Mutations in a minibinder directed at an RNA-binding S4 domain-containing protein

The surface covered by the binder is assembled from helices, loops and part of a strand of the target, an RNA-binding S4 domain-containing protein from the FCB group of bacteria. The sequence used may represent a single domain of that protein. The binder has 69 residues and three helices. All structures are computed, and each effect reflects a computed assessment of the interface rather than a measurement.

Target sequence: MRIAQYLKLARIIKQRKVAKKACDRGMVSVAGRVVKPSHDVVVGDHILVEWPHRRVEIEVLDTPHGNVSKVRSKGLYHILQDVKLTDDALEFESLELT

Starting binder: PNPLPNLIQGYIRWYQIAGPQDGPEYKREAIKLLKRAEKLLKRSKLKKKKRKAIKKRIKELRKQIEQLQ

Predicted structure:
């Protein structure tokens, strides 16, 4: 199963076309390496997805054929890391450029 | 923690890939953070040179957001 399809199936990214573009822009990594949307996902892969306020890292538990329910989609992976910055954390504000 | 200008830029990039149909929340977040950055700059005690550089970056980000559909 290709990673863009998997990310949609797992409901980590809602649309497959958005997942493909996120891969092309370097926002999706497997085992610390940025991957193309054609990357094949296997059980045990560690997938990292990076948003500006959130990084989510998962371990792949299952890659079923066909669509799954929202409840079942939570069983497709195990969350290794889910770091989200709140608005309160941003009040300790750095305006400085990198 | 990521500086606000980098976070705003990140949300602009996510909106550009998702579009208005699939990612309207990314534009809303970029606008929210831009307003916060402008407010913080107004209240800041930064040195004159640094304040001017940040103001220029925020103005650039505002223009990018205004050009989003």

Each mutant is made from, and compared with, the best design so far, called the reference. Residues belong to the binder unless identified as the target's. The first reference is the starting binder, which cannot be placed reliably on the target.

I17A+Y26A reduces two bulky side chains, in helices 1 and 2, to methyl groups. Neither has an assignable contact in the reference. The pair is predicted to diminish binding. The mutant also lacks a reliable placement, so the loss of useful nonpolar surface is only a possible explanation.

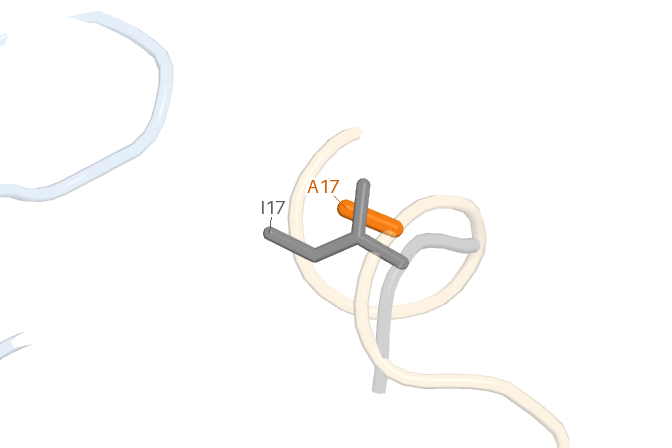
I17A, with the old binder laid onto the new pose and no target residue near enough to draw; close-ups show old side chains in gray, new ones in orange and target residues in blue. Here and below, any dashes link polar atoms that lie close in one sampled model; the text goes by what most predictions agree on, which may be fewer bonds.

P5L+I31T replaces a proline early in helix 1 with leucine and an isoleucine in helix 2 with the more polar threonine. The partners of both original residues are unknown. The combination is computed to be unfavorable. The binding mode remains uncertain, and no contact accounts for the result.

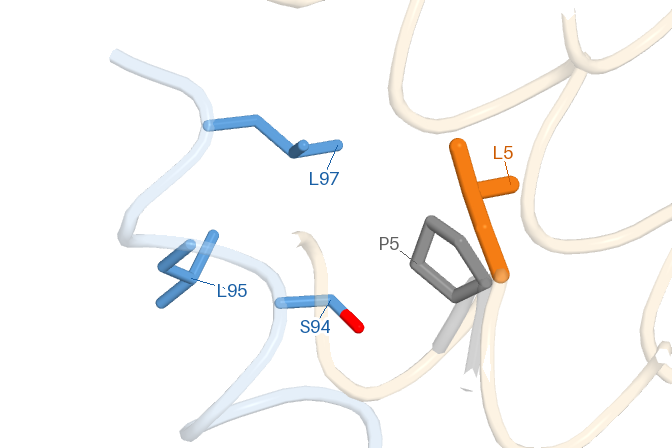
P5L with target S94, L95 and L97.

P3H+I17Y puts aromatic rings at two helix 1 positions whose contacts are undefined. The result is a predicted loss. With no dependable model of the complex, the effects of the two rings cannot be told apart.

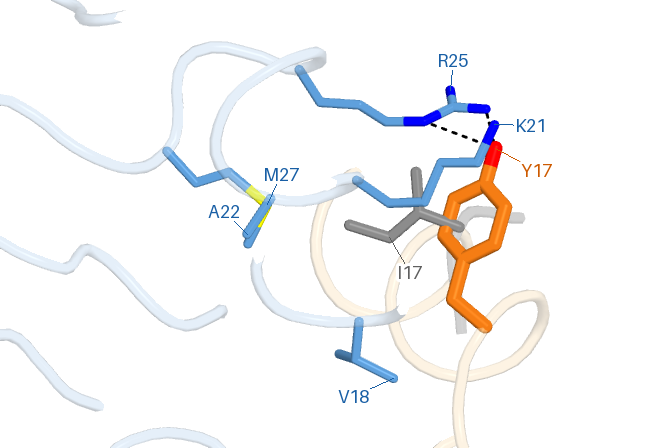
I17Y with target V18, K21, A22, R25 and M27.

G10F+R57M adds a phenyl ring to helix 1 and removes a positive charge from helix 3, again at sites without established partners. Binding is predicted to diminish. The added hydrophobic surface does not give the binder a definite position on the target.

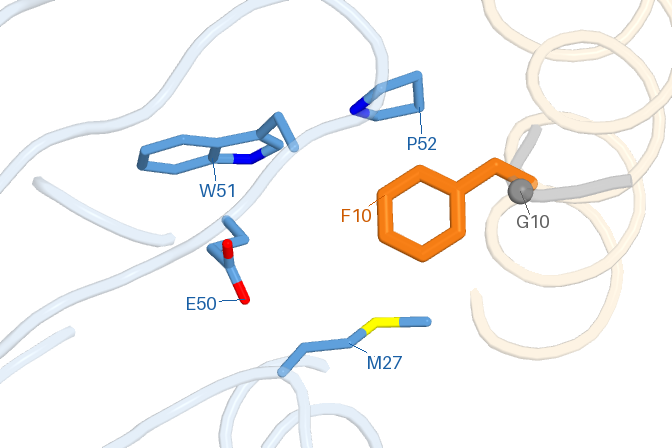
G10F with target M27, E50, W51 and P52.

W14F+L40Q shrinks an aromatic side chain in helix 1 and makes a helix 2 position polar. What the original residues touch is unresolved. This mutant is computed to be unfavorable, and its placement stays uncertain. Phenylalanine lacks the breadth and the hydrogen-bond donor of tryptophan, but the glutamine could equally be responsible.

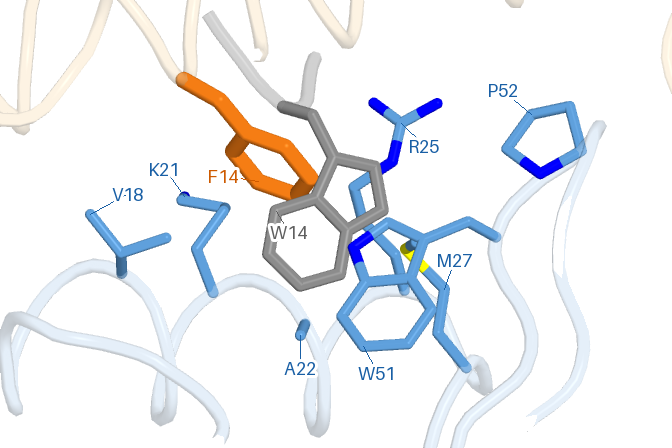
W14F with target V18, K21, A22, R25, M27, W51 and P52.

R13I exchanges a helix 1 arginine, which has no assignable partner, for a branched hydrophobic residue. The mutation gives a predicted loss. Isoleucine here is not enough to define a binding mode, and there are no dependable contacts to explain the decline.

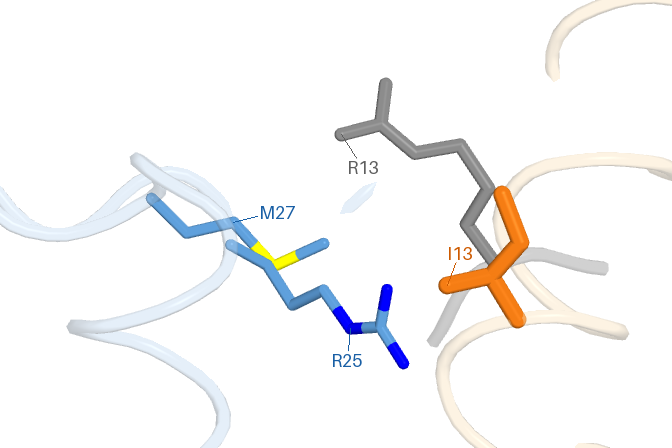
R13I with target R25 and M27.

W14F+R36N pairs the smaller ring at position 14 with a short, neutral side chain in helix 2. Neither original residue has defined contacts. The mutations are predicted to diminish binding, and the complex remains unresolved. Both mutants containing W14F thus fall below the reference, which suggests a preference for tryptophan, although neither isolates it.

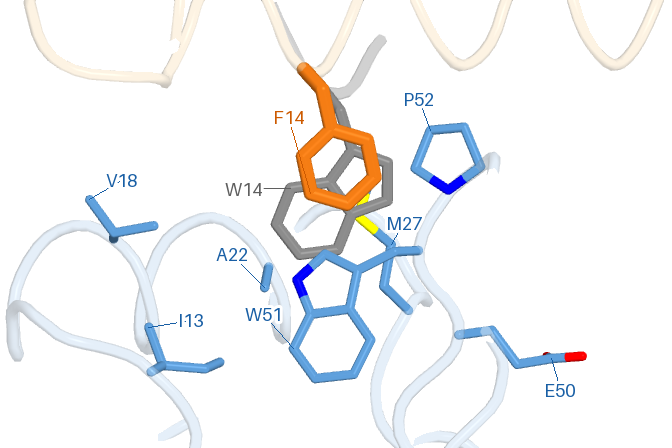
W14F with target I13, V18, A22, M27, E50, W51 and P52.

P3E+K50R introduces an acid near the start of helix 1 and exchanges one basic residue for another in helix 3, both at sites with unknown partners. The outcome is a predicted loss. The binder's position is still too uncertain to suggest a cause.

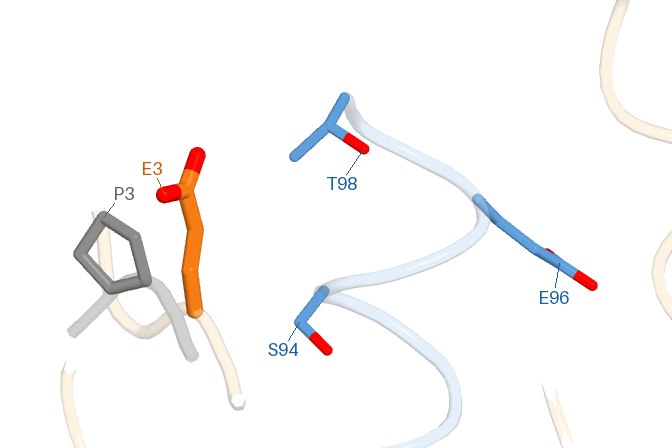
P3E with target S94, E96 and T98.

G10R+R13I in effect moves an arginine one turn back along helix 1 and leaves isoleucine in its place. G10 and R13 have no assignable contacts. The pair is predicted to boost binding and becomes the reference. The binder now adopts a well-defined position, with R10 against target P52 and I13 against target R25 and M27. Because R13I alone was a predicted loss, the arginine at position 10 makes the difference in this background. Its long aliphatic stem probably covers the proline ring as glycine cannot, while isoleucine suits the target's methionine and the nonpolar part of its arginine. Whether G10R would suffice alone is untested.

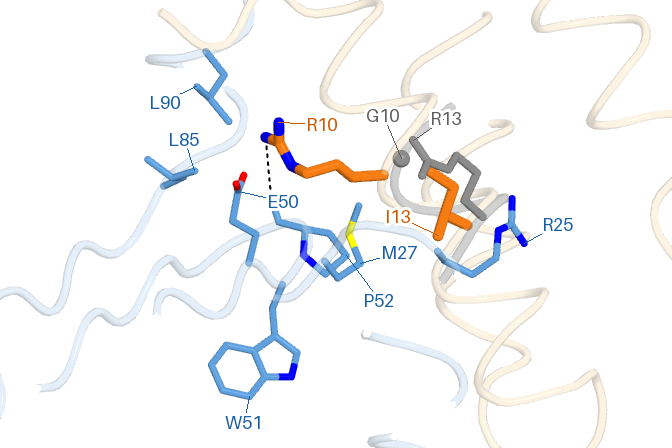
G10R+R13I with target R25, M27, E50, W51, P52, L85 and L90.

K32R+K39R makes two charge-preserving exchanges in helix 2, where neither lysine touches the target consistently. The mutant is computed to be favorable, and both mutations are carried forward. Neither arginine forms a persistent contact in this model, although N2 now rests on target L85. The effect may be indirect, since contacts at the mutated sites do not explain it.

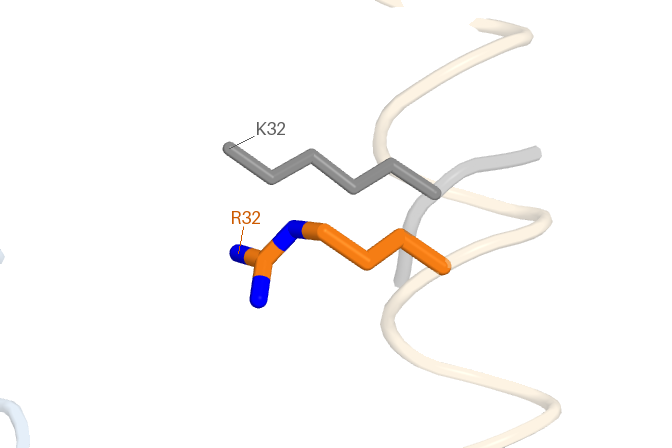
K32R, with no target residue near enough to draw.

R10G+R32K restores two starting residues. In the reference, R10 lies on target P52 and R32 has no regular partner. A large predicted loss follows, and the binder no longer has a reliable placement. Removal of the proline contact is the likelier cause, in keeping with the earlier behavior of I13 without R10, though the two reversions are not separated.

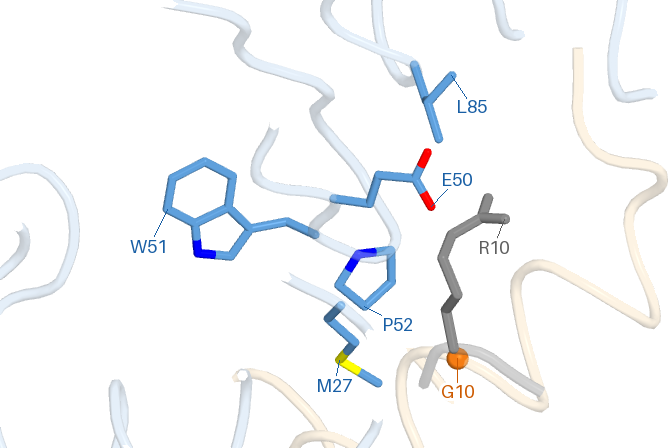
R10G with target M27, E50, W51, P52 and L85.

N2V+Y11V places valine in the N-terminal loop, where N2 touches target L85, and in helix 1, where Y11 touches target P52. Binding is predicted to diminish. Both valines keep those partners, but the binder shifts. R10 leaves target P52 for a salt bridge with target E50, R36 pairs with target D87, and I54 loses target L97. The new ion pairs apparently do not compensate. Valine may cover the proline less well than a tyrosine ring, and it is also less suited to a helix.

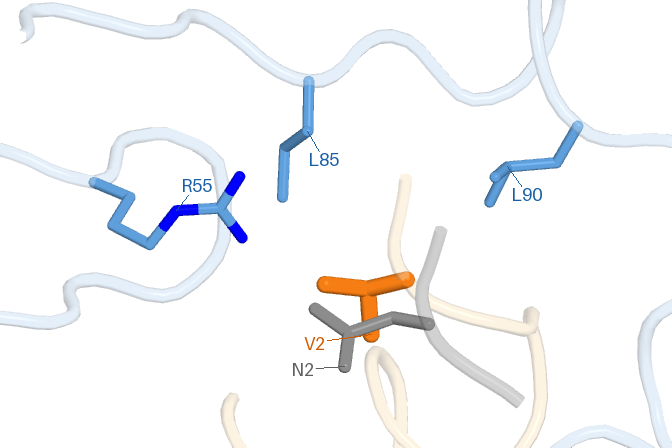
N2V with target R55, L85 and L90.

A18L enlarges a helix 1 alanine that makes no consistent contact with the target. This single mutation yields a predicted gain and joins the reference. L18 reaches target V18, probably extending the hydrophobic interface across a gap too wide for alanine. Elsewhere, P5 comes to rest on target L95, and Y11 lies against target H53 and forms a hydrogen bond to it. Some of the benefit may therefore come from better seating of the whole helix.

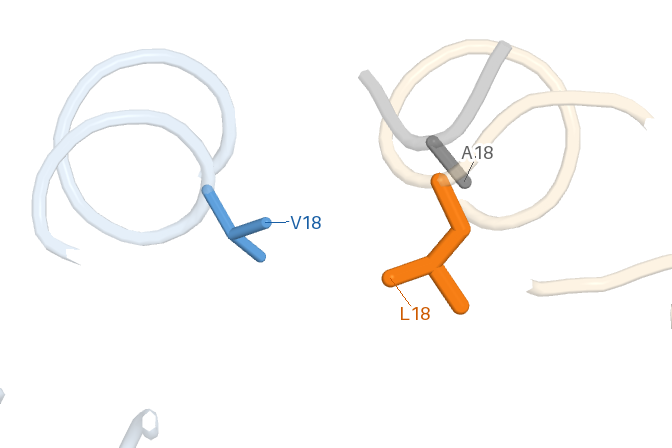
A18L with target V18.

R10I+Y11A alters two neighbors that both lie against target P52. R10 also donates a hydrogen bond to the backbone of that proline, while Y11 contacts target H53 through packing and a hydrogen bond. The pair is computed to be strongly unfavorable, and no dependable binding mode remains. Neither new side chain can form hydrogen bonds, and alanine offers little surface, so the hold on this target loop is probably lost. The share due to each mutation is unknown.

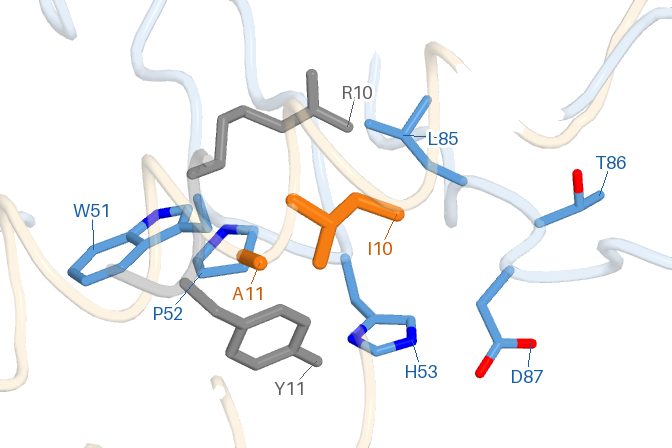
R10I+Y11A, laid onto the reference pose, with target W51, P52, H53, L85, T86 and D87.

L33E+L40Y replaces two helix 2 leucines, of which L33 grazes target D87 and L40 contacts target L95. Predicted binding is essentially unchanged, and the reference is retained. E33 sits near the like charge of target D87, and Y40 lies on target F92. As the binder shifts, R10 gains a salt bridge with target E50 and a contact with target L85. Meanwhile, R32 loses the salt bridge it makes with target D87 in the current reference, and R57 leaves target L97. The new contacts plausibly offset the repulsion and the lost ones.

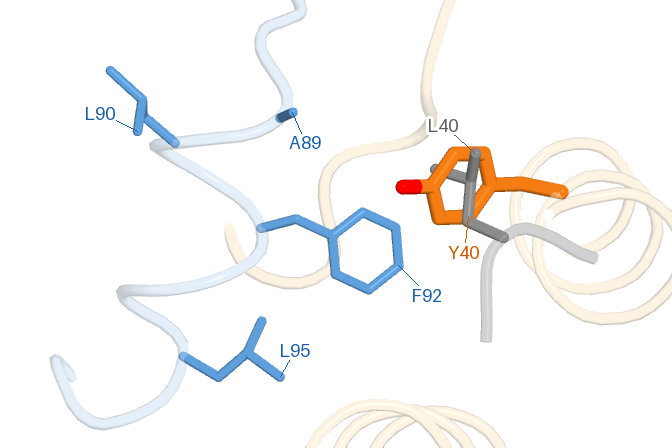
L40Y with target A89, L90, F92 and L95.

L7V+L18I substitutes β-branched residues for two helix 1 leucines, which touch target P52 and V18, respectively. The result is a predicted loss. V7 only brushes target P52, L85 and L90, and I18 has no lasting contact. The binder moves, bringing L4 to target R55 and L41 to target F92, transferring P5 from target L95 to target M27, and separating R57 from target L97. Side chains that branch next to the backbone seem to reach these nonpolar partners less well than leucine, although either mutation could dominate.

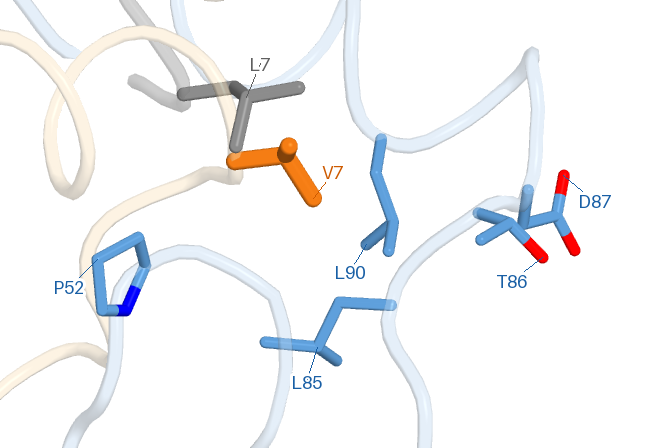
L7V with target P52, L85, T86, D87 and L90.

Q16E converts a helix 1 glutamine, hydrogen-bonded to target R25, into an acid of similar size. The mutation is computed to be about neutral and is not carried forward. E16 forms a salt bridge with the same arginine. The added attraction may be balanced by the cost of drawing a charged group partly out of water.

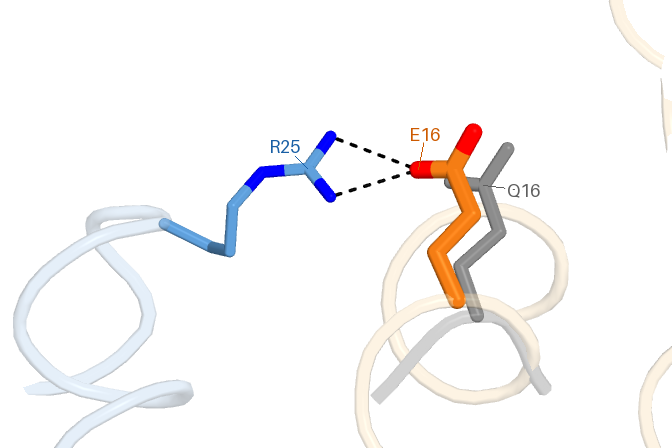
Q16E with target R25.

P5L+R10G replaces the proline that rests on target L95 and the arginine that covers target P52 and bonds to its backbone. No appreciable change in binding is predicted, so the reference stands. In a shifted complex, L5 has no regular partner, G10 scarcely meets target P52, W14 gains a contact with target E50, and R57 loses target L97. The contrast with R10G+R32K suggests that dependence on R10 varies with context. L18, R32 or the new L5, all absent from that earlier mutant, may help the binder tolerate glycine.

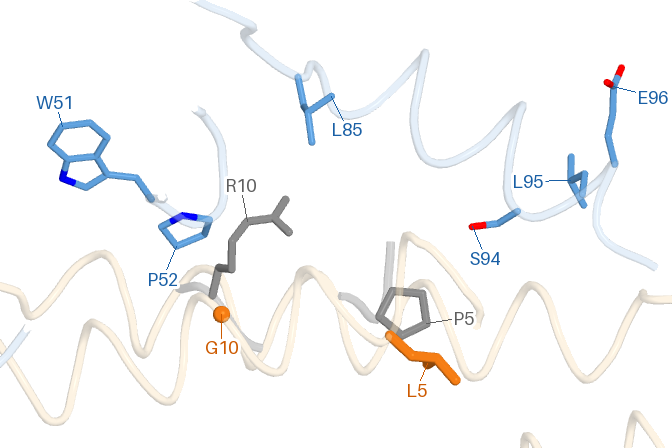
P5L+R10G with target W51, P52, L85, S94, L95 and E96.

P5L+Q16E replaces the same proline, in contact with target L95, together with the glutamine bonded to target R25. The combination is predicted to boost binding and becomes the reference. E16 again forms a salt bridge with target R25, L5 has no persistent contact, and the binder shifts so that R57 leaves target L97. Since Q16E alone was about neutral, P5L appears to contribute in this background, though the contacts do not show how. Leucine may regularize the start of helix 1 or let it settle differently. Any such benefit is conditional, as the other two mutants containing P5L gave no predicted gain.

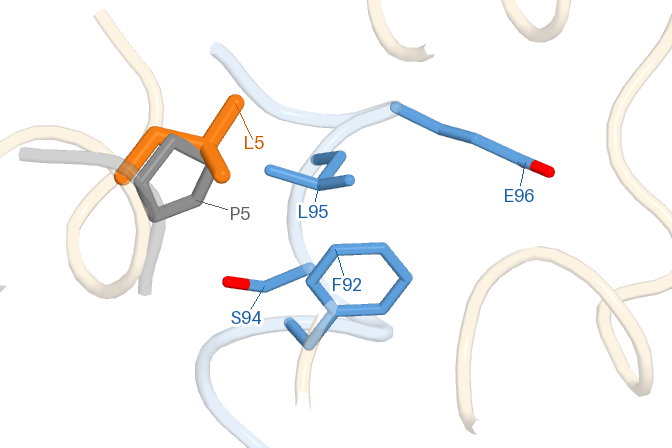
P5L with target F92, S94, L95 and E96.

The best design overall is therefore P5L+G10R+R13I+Q16E+A18L+K32R+K39R. It shows a large predicted gain over the starting binder, and its interface is modelled with confidence.

Final binder: PNPLLNLIQRYIIWYEILGPQDGPEYKREAIRLLKRAERLLKRSKLKKKKRKAIKKRIKELRKQIEQLQ

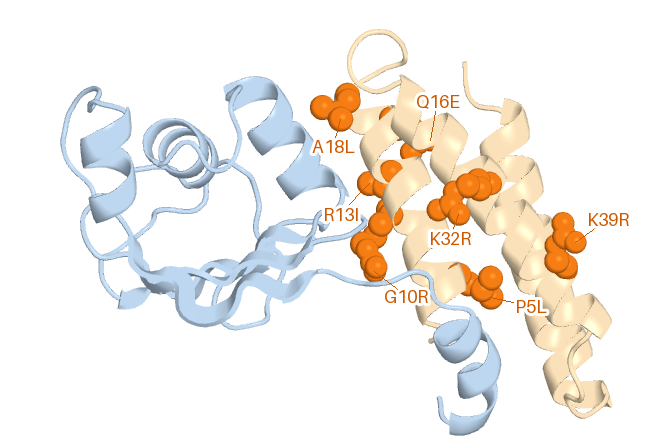
The final complex, with the target in pale blue, the binder in pale orange and side chains that differ from the start as orange spheres.

Taken together, the predictions favor a binder whose first helix spans two adjoining parts of the target, the loop from W51 to H53 and the patch formed by V18, K21, A22, R25 and M27. At the loop, they favor side chains large enough to surround target P52, as L7, R10, Y11 and W14 do with help from Y26 of helix 2. Three of these combine nonpolar surface with hydrogen bonding: R10 bonds to the backbone of target W51 and P52, Y11 to target H53, and W14 to the backbone of target E50. W14 also links the two regions by touching target A22, M27 and W51.

At the helical patch, the predictions favor substantial aliphatic residues. I13 covers target R25 and M27, I17 lies across target V18, K21, A22 and R25, and leucine at position 18 reaches target V18. Around this core, L4 meets target F92, E16 pairs with target R25, and R32 pairs with target D87, although a new salt bridge does not by itself ensure a predicted gain. Leucine at position 5 is favored alongside E16 despite having no consistent partner.

The predictions argue most strongly against giving up the arginine and tyrosine at positions 10 and 11 together. With less certainty, because the mutations came in pairs, they also disfavor smaller residues at positions 7, 11, 14, 17 and 26, tyrosine at 17 and isoleucine at 18. Further negative charge near target D87, which already has E29 of the binder close by, shows no predicted benefit.